The target was a universal stress protein from Nitrososphaerota: MYYYYAIFFLKGVSRKGVLYVSLSIKKILVTIDGSENSMKAAEYAVSLVKKYDAELTILYVLYSELGFAYSNLLGVTTPKAIEDVLDTQKKDVQKWFDEIRSKLANSKIPVTDKIIVSVSSIVGEIVGFADKEKMDLIILGTRGRTGFKKLLMGSVAEGVVNHSSCPVMVVR

The starting binder was a nanobody: QVQLVESGGGLVQPGRSLRLSCAASGYTIDYSSLAWYRQAPGKQRELVASISAYSGTNYADSVKGRFTISRDNGKNTVYLQMNSLKPEDTAVYYCNVILLLYWGQGTQVTVSS

This is the structural model for those sequences.
Amino acid sequence: MYYYYAIFFLKGVSRKGVLYVSLSIKKILVTIDGSENSMKAAEYAVSLVKKYDAELTILYVLYSELGFAYSNLLGVTTPKAIEDVLDTQKKDVQKWFDEIRSKLANSKIPVTDKIIVSVSSIVGEIVGFADKEKMDLIILGTRGRTGFKKLLMGSVAEGVVNHSSCPVMVVR
Amino acid sequence: QVQLVESGGGLVQPGRSLRLSCAASGYTIDYSSLAWYRQAPGKQRELVASISAYSGTNYADSVKGRFTISRDNGKNTVYLQMNSLKPEDTAVYYCNVILLLYWGQGTQVTVSS
């Protein structure tokens, strides 16, 4: 059994001094990591881009410690061994991208997929990308699956909710 | 076709500065993490500095405080400012797009009295 969480941060200002929000959802960002929760988040993103006739961007952020470790290893191991490991990871991510794209194959909805290597902060890359690309909504999964007593929201989801300037939807 | 072209190397005296450039073509660096590596004669290639798209930079301990990596996405270029150069900084310097494993040809830096 899983739960759906939707957290939207909305703001706007009118000339009459009454706070209201004007919603225009044209660019939706979904972040994935291959987990069940992240792929479910992608399913919601697919549904929403169809409803709003929006563009979809699918983002994978490669963990900085792993990426940094690989960068350091280029100097101490054969380049082929490093290339083989990175090629395997890229193929896995491409399969996830292809799975999501296939759900929009018969639509005219623009889909962009991106891989970003984080050298310091996964949250920083997600929020920075969303700001630079002027995303209207970020969608991501909330947590892994290691047991029902785990936190309701993982550190990445919590960080994105706390630091994003656009609405965030967290999917359980 | 992706190409990375390093430039700005040369022969300099200890204590001087150099600025290396790495111009990319056939690939837009805006969302990539990039790095500078160096390889001295008879030694393994080592990471010098890296820069992400949005979240920051990292440096090898041997260059912290002396070297600065930066990027100009509008020029599709990454830089390495190298201050207070020492003879042990002598190496061929390479830039690289970390995830995509694209290498440039390298630029020679020689620090000698």

The site centred on the target's strand at K114 to V117, the following loop, and a helix bearing E125, F129 and E133. Binder CDR1 lay against the strand and helix, CDR2 hydrogen-bonded to target S120 and E125, CDR3 reached target L86, K90 and V117, and the framework met target S71 and G75. Numbering is sequential along each chain and follows no antibody scheme. All structures here, and every gain, loss or lack of change, were computed rather than measured.

Round 1 swapped binder Y to Q at position 31, S to I at position 52 and I to K at position 98, one in each CDR, and predicted affinity fell sharply. Y31 had rested against target K114, I116 and F129 and bonded to E133, S52 had bonded to target E125, and I98 had grazed target L86 and V117. The variant could not be placed reliably. Losing the hydroxyl beside E125 or putting a charge near hydrophobic residues may have been responsible.

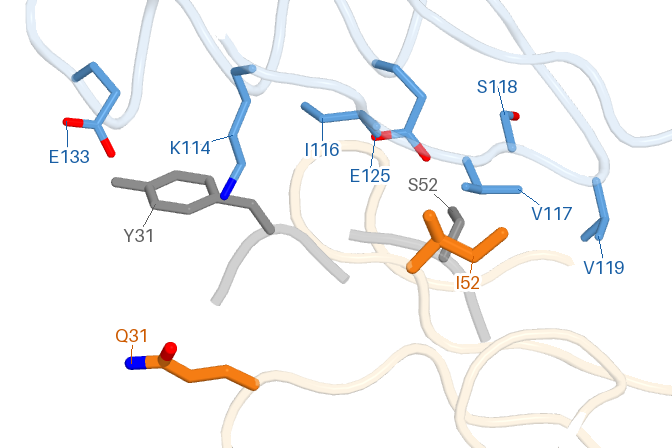
The swaps S to I at position 52 and Y to Q at position 31, with old side chains gray, new ones orange, and target residues including K114, E125 and E133 blue. The close-ups each come from a single predicted structure, whose polar contacts are dashed; some don't hold up in repeat predictions, and the text doesn't count them.

In round 2, S to D at position 55 in CDR2 reduced predicted binding relative to the start. The serine had hydrogen-bonded to target S120 and E125 through both side chain and backbone. No dependable pose emerged for the aspartate, but repulsion from E125 was a plausible cause.

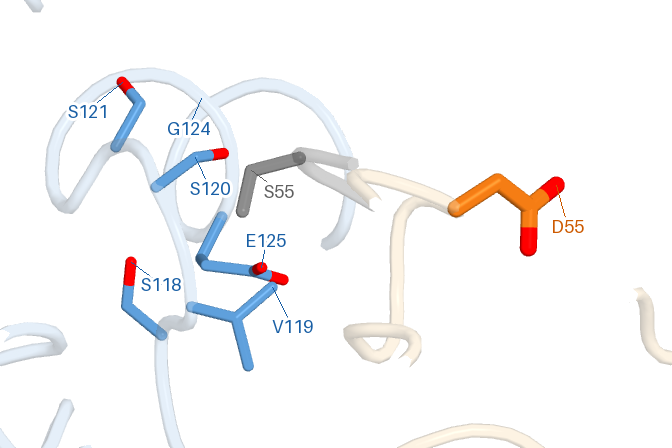
S to D at position 55, overlaid on the earlier pose beside target S120, S121 and E125.

Round 3 combined Y to Q at position 31, Y to S at position 59 and L to F at position 101, and the design was predicted to bind better than the start. Q31 kept a hydrogen bond to target E133 and added one to K114. In CDR3, F101 retained the leucine's contacts with target E83 and L86 and also reached L74 and I82, a hydrophobic surface suited to a larger ring. Position 59 in CDR2 made no lasting contact either way. No swap could be credited alone, and all three were carried forward.

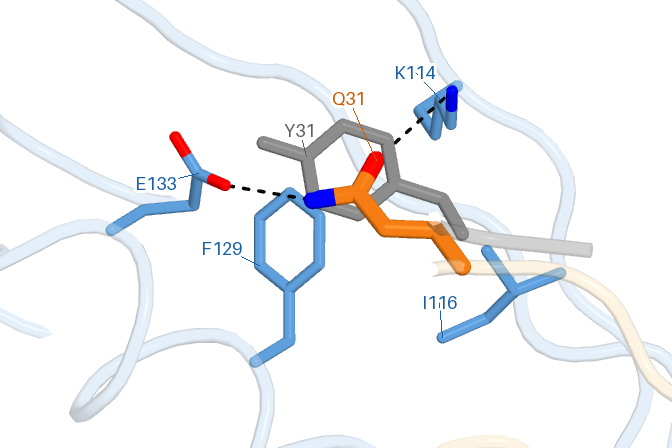
Y to Q at position 31, with target K114, I116, F129 and E133.

Computed binding went up in round 4 with S to A at position 33 in CDR1. The serine's hydrogen bond to the backbone of target V117 disappeared, while alanine still sat against that valine. Binder Q31 also lost its packing with target K114, and binder Y37 its bond to target S71. A methyl group may have suited the valine better, though the contacts did not explain the gain. This became the best design so far.

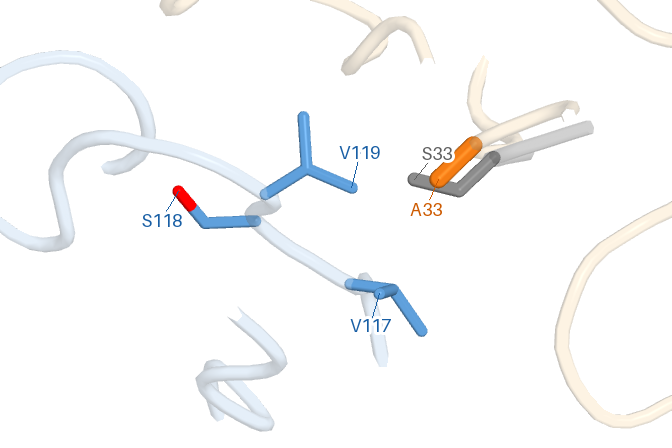
S to A at position 33, beside target V117, S118 and V119.

Round 5 tried S to Q at position 55, G to S at position 56 and L to R at position 100, and predicted binding was greatly reduced. Binder S55 had been bonding to target S118, S120, S121 and E125, whereas G56 only brushed the target loop and L100 in CDR3 had no stable partner. A longer side chain may have disrupted that network, but there was no trustworthy structure to check.

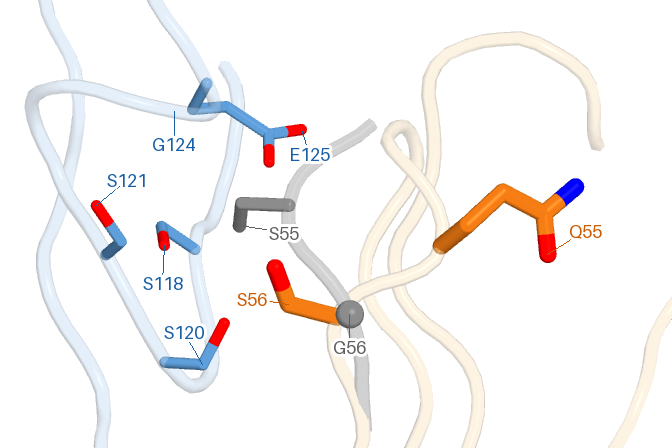
S to Q at position 55 and G to S at position 56, overlaid on the earlier pose near target S118, S120 and E125.

With S to L at position 55, N to V at position 58 and L to P at position 99, the round 6 design was predicted to bind far worse. Its placement was uncertain. Leucine could not supply the serine's side-chain hydrogen bonds, and proline may have distorted CDR3 where L99 had leaned on target L86, K90 and V117. N58 had made only slight contact with target V119.

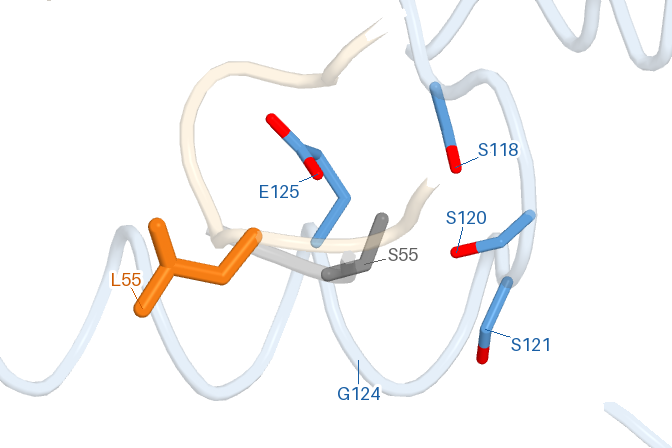
S to L at position 55, superimposed on the earlier pose with target S118, S121 and E125.

Round 7, T to G at position 57 in CDR2, left predicted binding essentially unchanged. The threonine had only skimmed target S120, and glycine made no steady contact, suggesting that this side chain contributed little. Contacts gained elsewhere, such as binder Y54 with target I116, brought no clear benefit, and the swap was not kept.

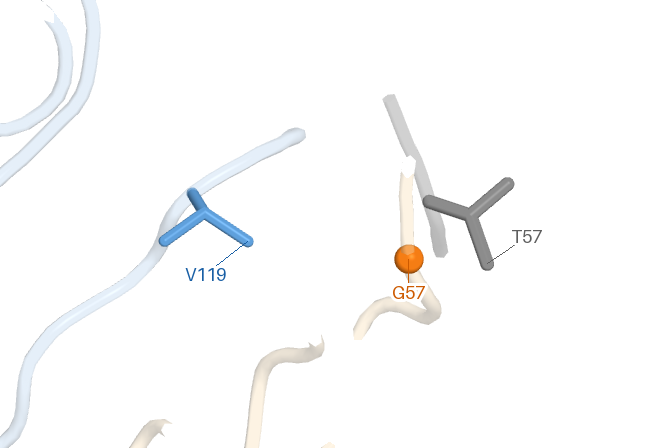
T to G at position 57, near target V119.

Round 8 swapped A to L at position 33, I to M at position 51 and S to I at position 55, and computed binding went down steeply. Leucine may have been too bulky where A33 met target V117, and isoleucine removed the hydroxyl that bonded to target S118 and E125. I51 in CDR2 had scarcely reached target V119. Without a reliable pose, these remained guesses.

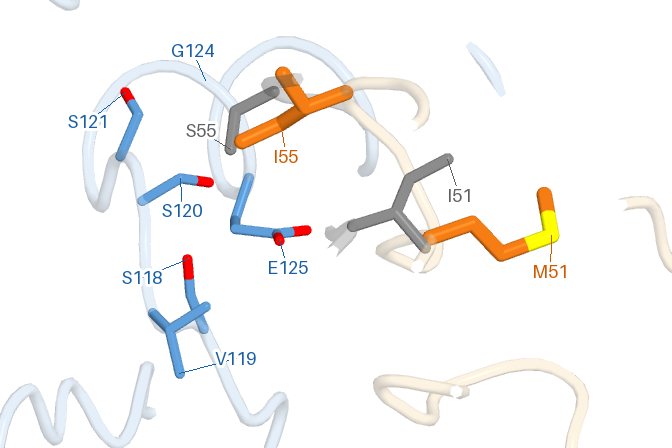
S to I at position 55 and I to M at position 51, with target V119, S120 and E125.

After N to P at position 58 in round 9, predicted affinity fell. Proline sat against target F68 and V119, making more contact than the asparagine had, but binder S55 lost its backbone hydrogen bond to target S120. The rigid ring may have pulled CDR2 out of shape. The round 4 design remained the best so far.

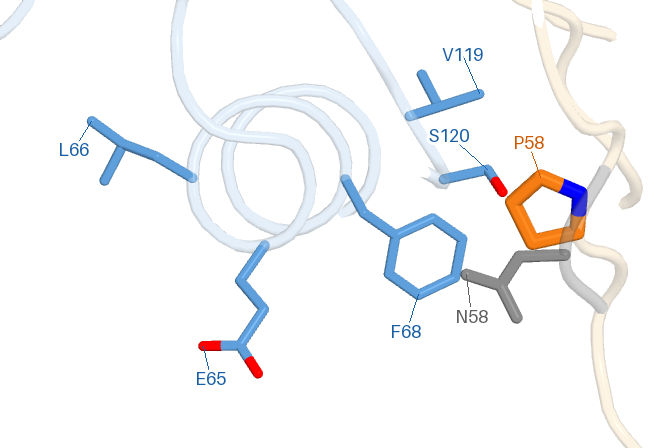
N to P at position 58, with target F68, V119 and S120.

Round 10 brought S to N at position 50, S to K at position 55 and N to M at position 96, and predicted binding improved. In CDR2, N50 stayed against target V119 and its longer amide added a hydrogen bond to S71. K55 lost the serine's side-chain bonds but kept the backbone bonds to target S120 and E125, and its charge may have suited that glutamate. M96 in CDR3 just reached target L74. The binder shifted, bringing framework Y37 onto target S71 and G75 and framework L47 onto F68, while Q31 lost its bond to target E133. All three swaps were retained.

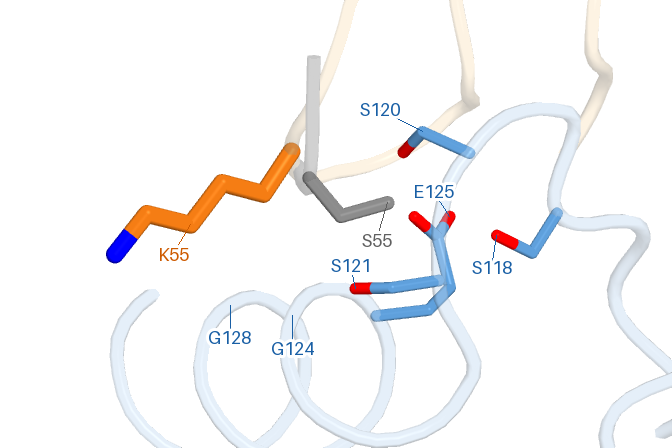
S to K at position 55, with target S120, G124 and E125.

In round 11, K to R at position 55, G to F at position 56 and L to I at position 99 caused a large fall in predicted affinity. No convincing complex was obtained. Arginine preserved the charge, but phenylalanine added bulk where glycine had lain near target V119 and S120. Isoleucine's different branching might also have fitted poorly among target Y70, L74, L86 and V117, which L99 had touched.

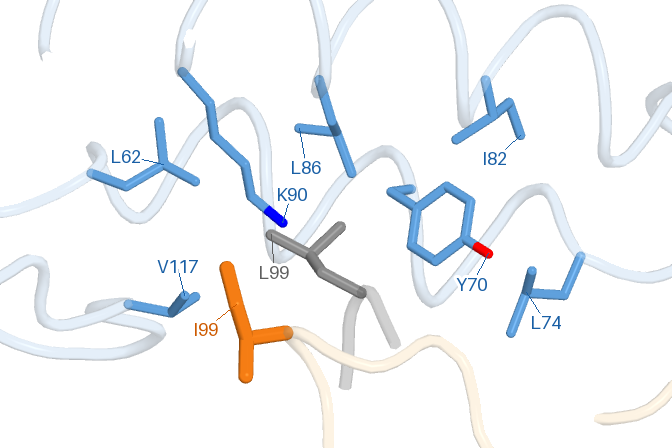
L to I at position 99, among target Y70, L74, L86 and V117.

Round 12 swapped K to S at position 55, M to N at position 96 and L to D at position 99, and computed binding stayed about level with the best design so far. S55 regained its hydrogen-bond network, and N96 lost the faint contact with target L74. D99 gave up most of the leucine's hydrophobic contacts, keeping target V117 and adding a backbone bond to K90. Gains and losses may have cancelled, and the round 10 design stayed.

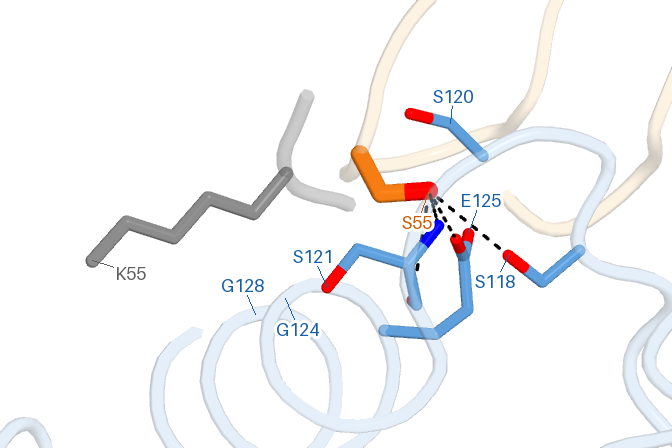
K to S at position 55, with target S118, S120 and E125.

Reverting N to S at position 50 in round 13 reduced predicted binding. Serine still touched target V119 but made no bond to S71. The pose moved, and the framework lost its Y37 contacts with target S71 and G75 and its L47 backbone bond to N72. This single swap supported a role for N50, probably in holding the framework against that helix.

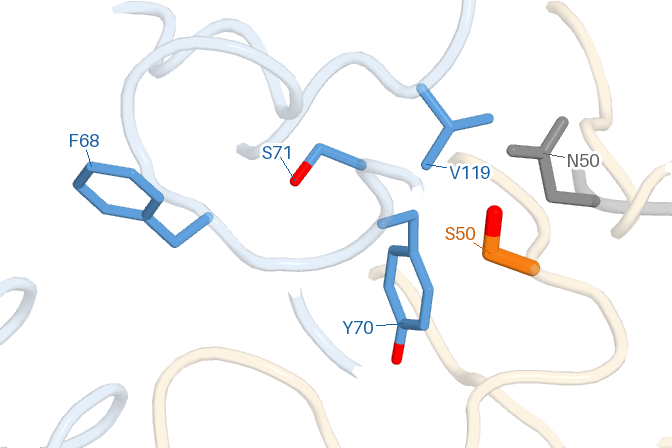
N to S at position 50, with target F68, S71 and V119.

Round 14 combined K to S at position 55, L to D at position 99 and F to H at position 101, and predicted affinity rose. S55 again bonded to the target loop and E125, while D99 rested only on target V117. H101 kept the ring contacts with target L74, P79 and I82 and added a hydrogen bond to the L74 backbone, which a phenyl ring cannot make. The design differed from the round 12 variant only in having M96 and H101, pointing to one or both. The three swaps were carried forward.

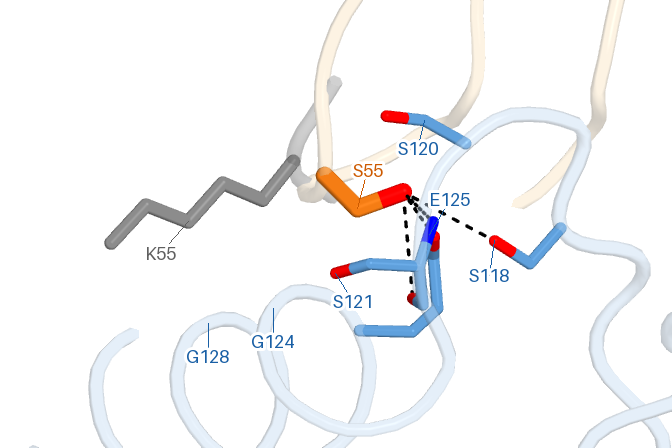
K to S at position 55, beside target S118, S121 and E125.

Round 15 tried G to S at position 56, S to V at position 59 and I to Y at position 98, and the design was predicted to bind much worse. The original residues had made only glancing contacts: G56 with target V119 and S120, S59 with F68, and I98 with L74, V117 and V119. The variant had no reliable pose, so contacts did not explain the loss. CDR2 may have needed the glycine's flexibility, or the tyrosine may have lacked room.

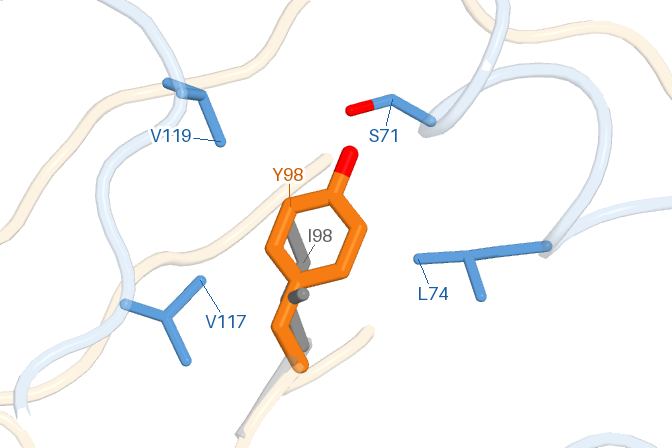
I to Y at position 98, overlaid on the earlier pose near target L74, V117 and V119.

The best design overall came from round 14, had a confidently modelled interface, and was predicted to bind far better than the start. It carried Q31, A33, N50, S59, M96, D99 and H101: QVQLVESGGGLVQPGRSLRLSCAASGYTIDQSALAWYRQAPGKQRELVANISAYSGTNSADSVKGRFTISRDNGKNTVYLQMNSLKPEDTAVYYCMVIDLHYWGQGTQVTVSS

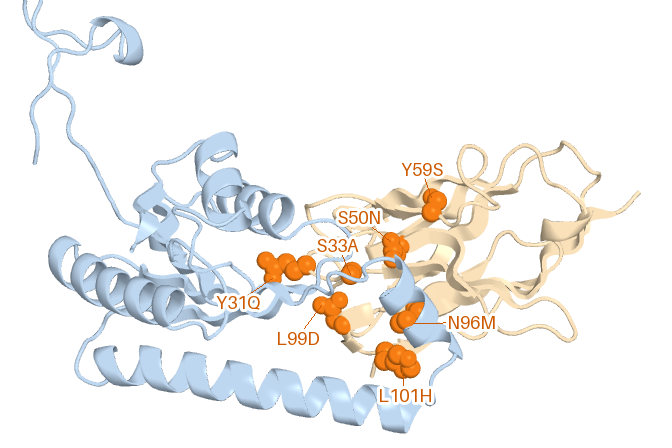
The final complex, with the target pale blue, the binder pale orange, and side chains that differ from the start as orange spheres.

The predictions favored a polar CDR2, with binder S52 and S55 bonding to target E125 and the loop before it, and aromatic Y54 lying on the adjoining helix. They favored asparagine at position 50 to reach target S71, alongside framework Y37 and L47. They also favored a small alanine at position 33 against target V117 and, within combined swaps, glutamine at 31 near target K114 and a hydrogen-bonding ring at 101 by target L74. Lysine at 55 and aspartate at 99 were tolerated in combinations. The clearest things to avoid were aspartate at 55, proline at 58 and a return to serine at 50. Hydrophobic residues at 52 or 55 and replacements for binder G56 or I98 appeared only in designs predicted to bind far worse, though always with other swaps.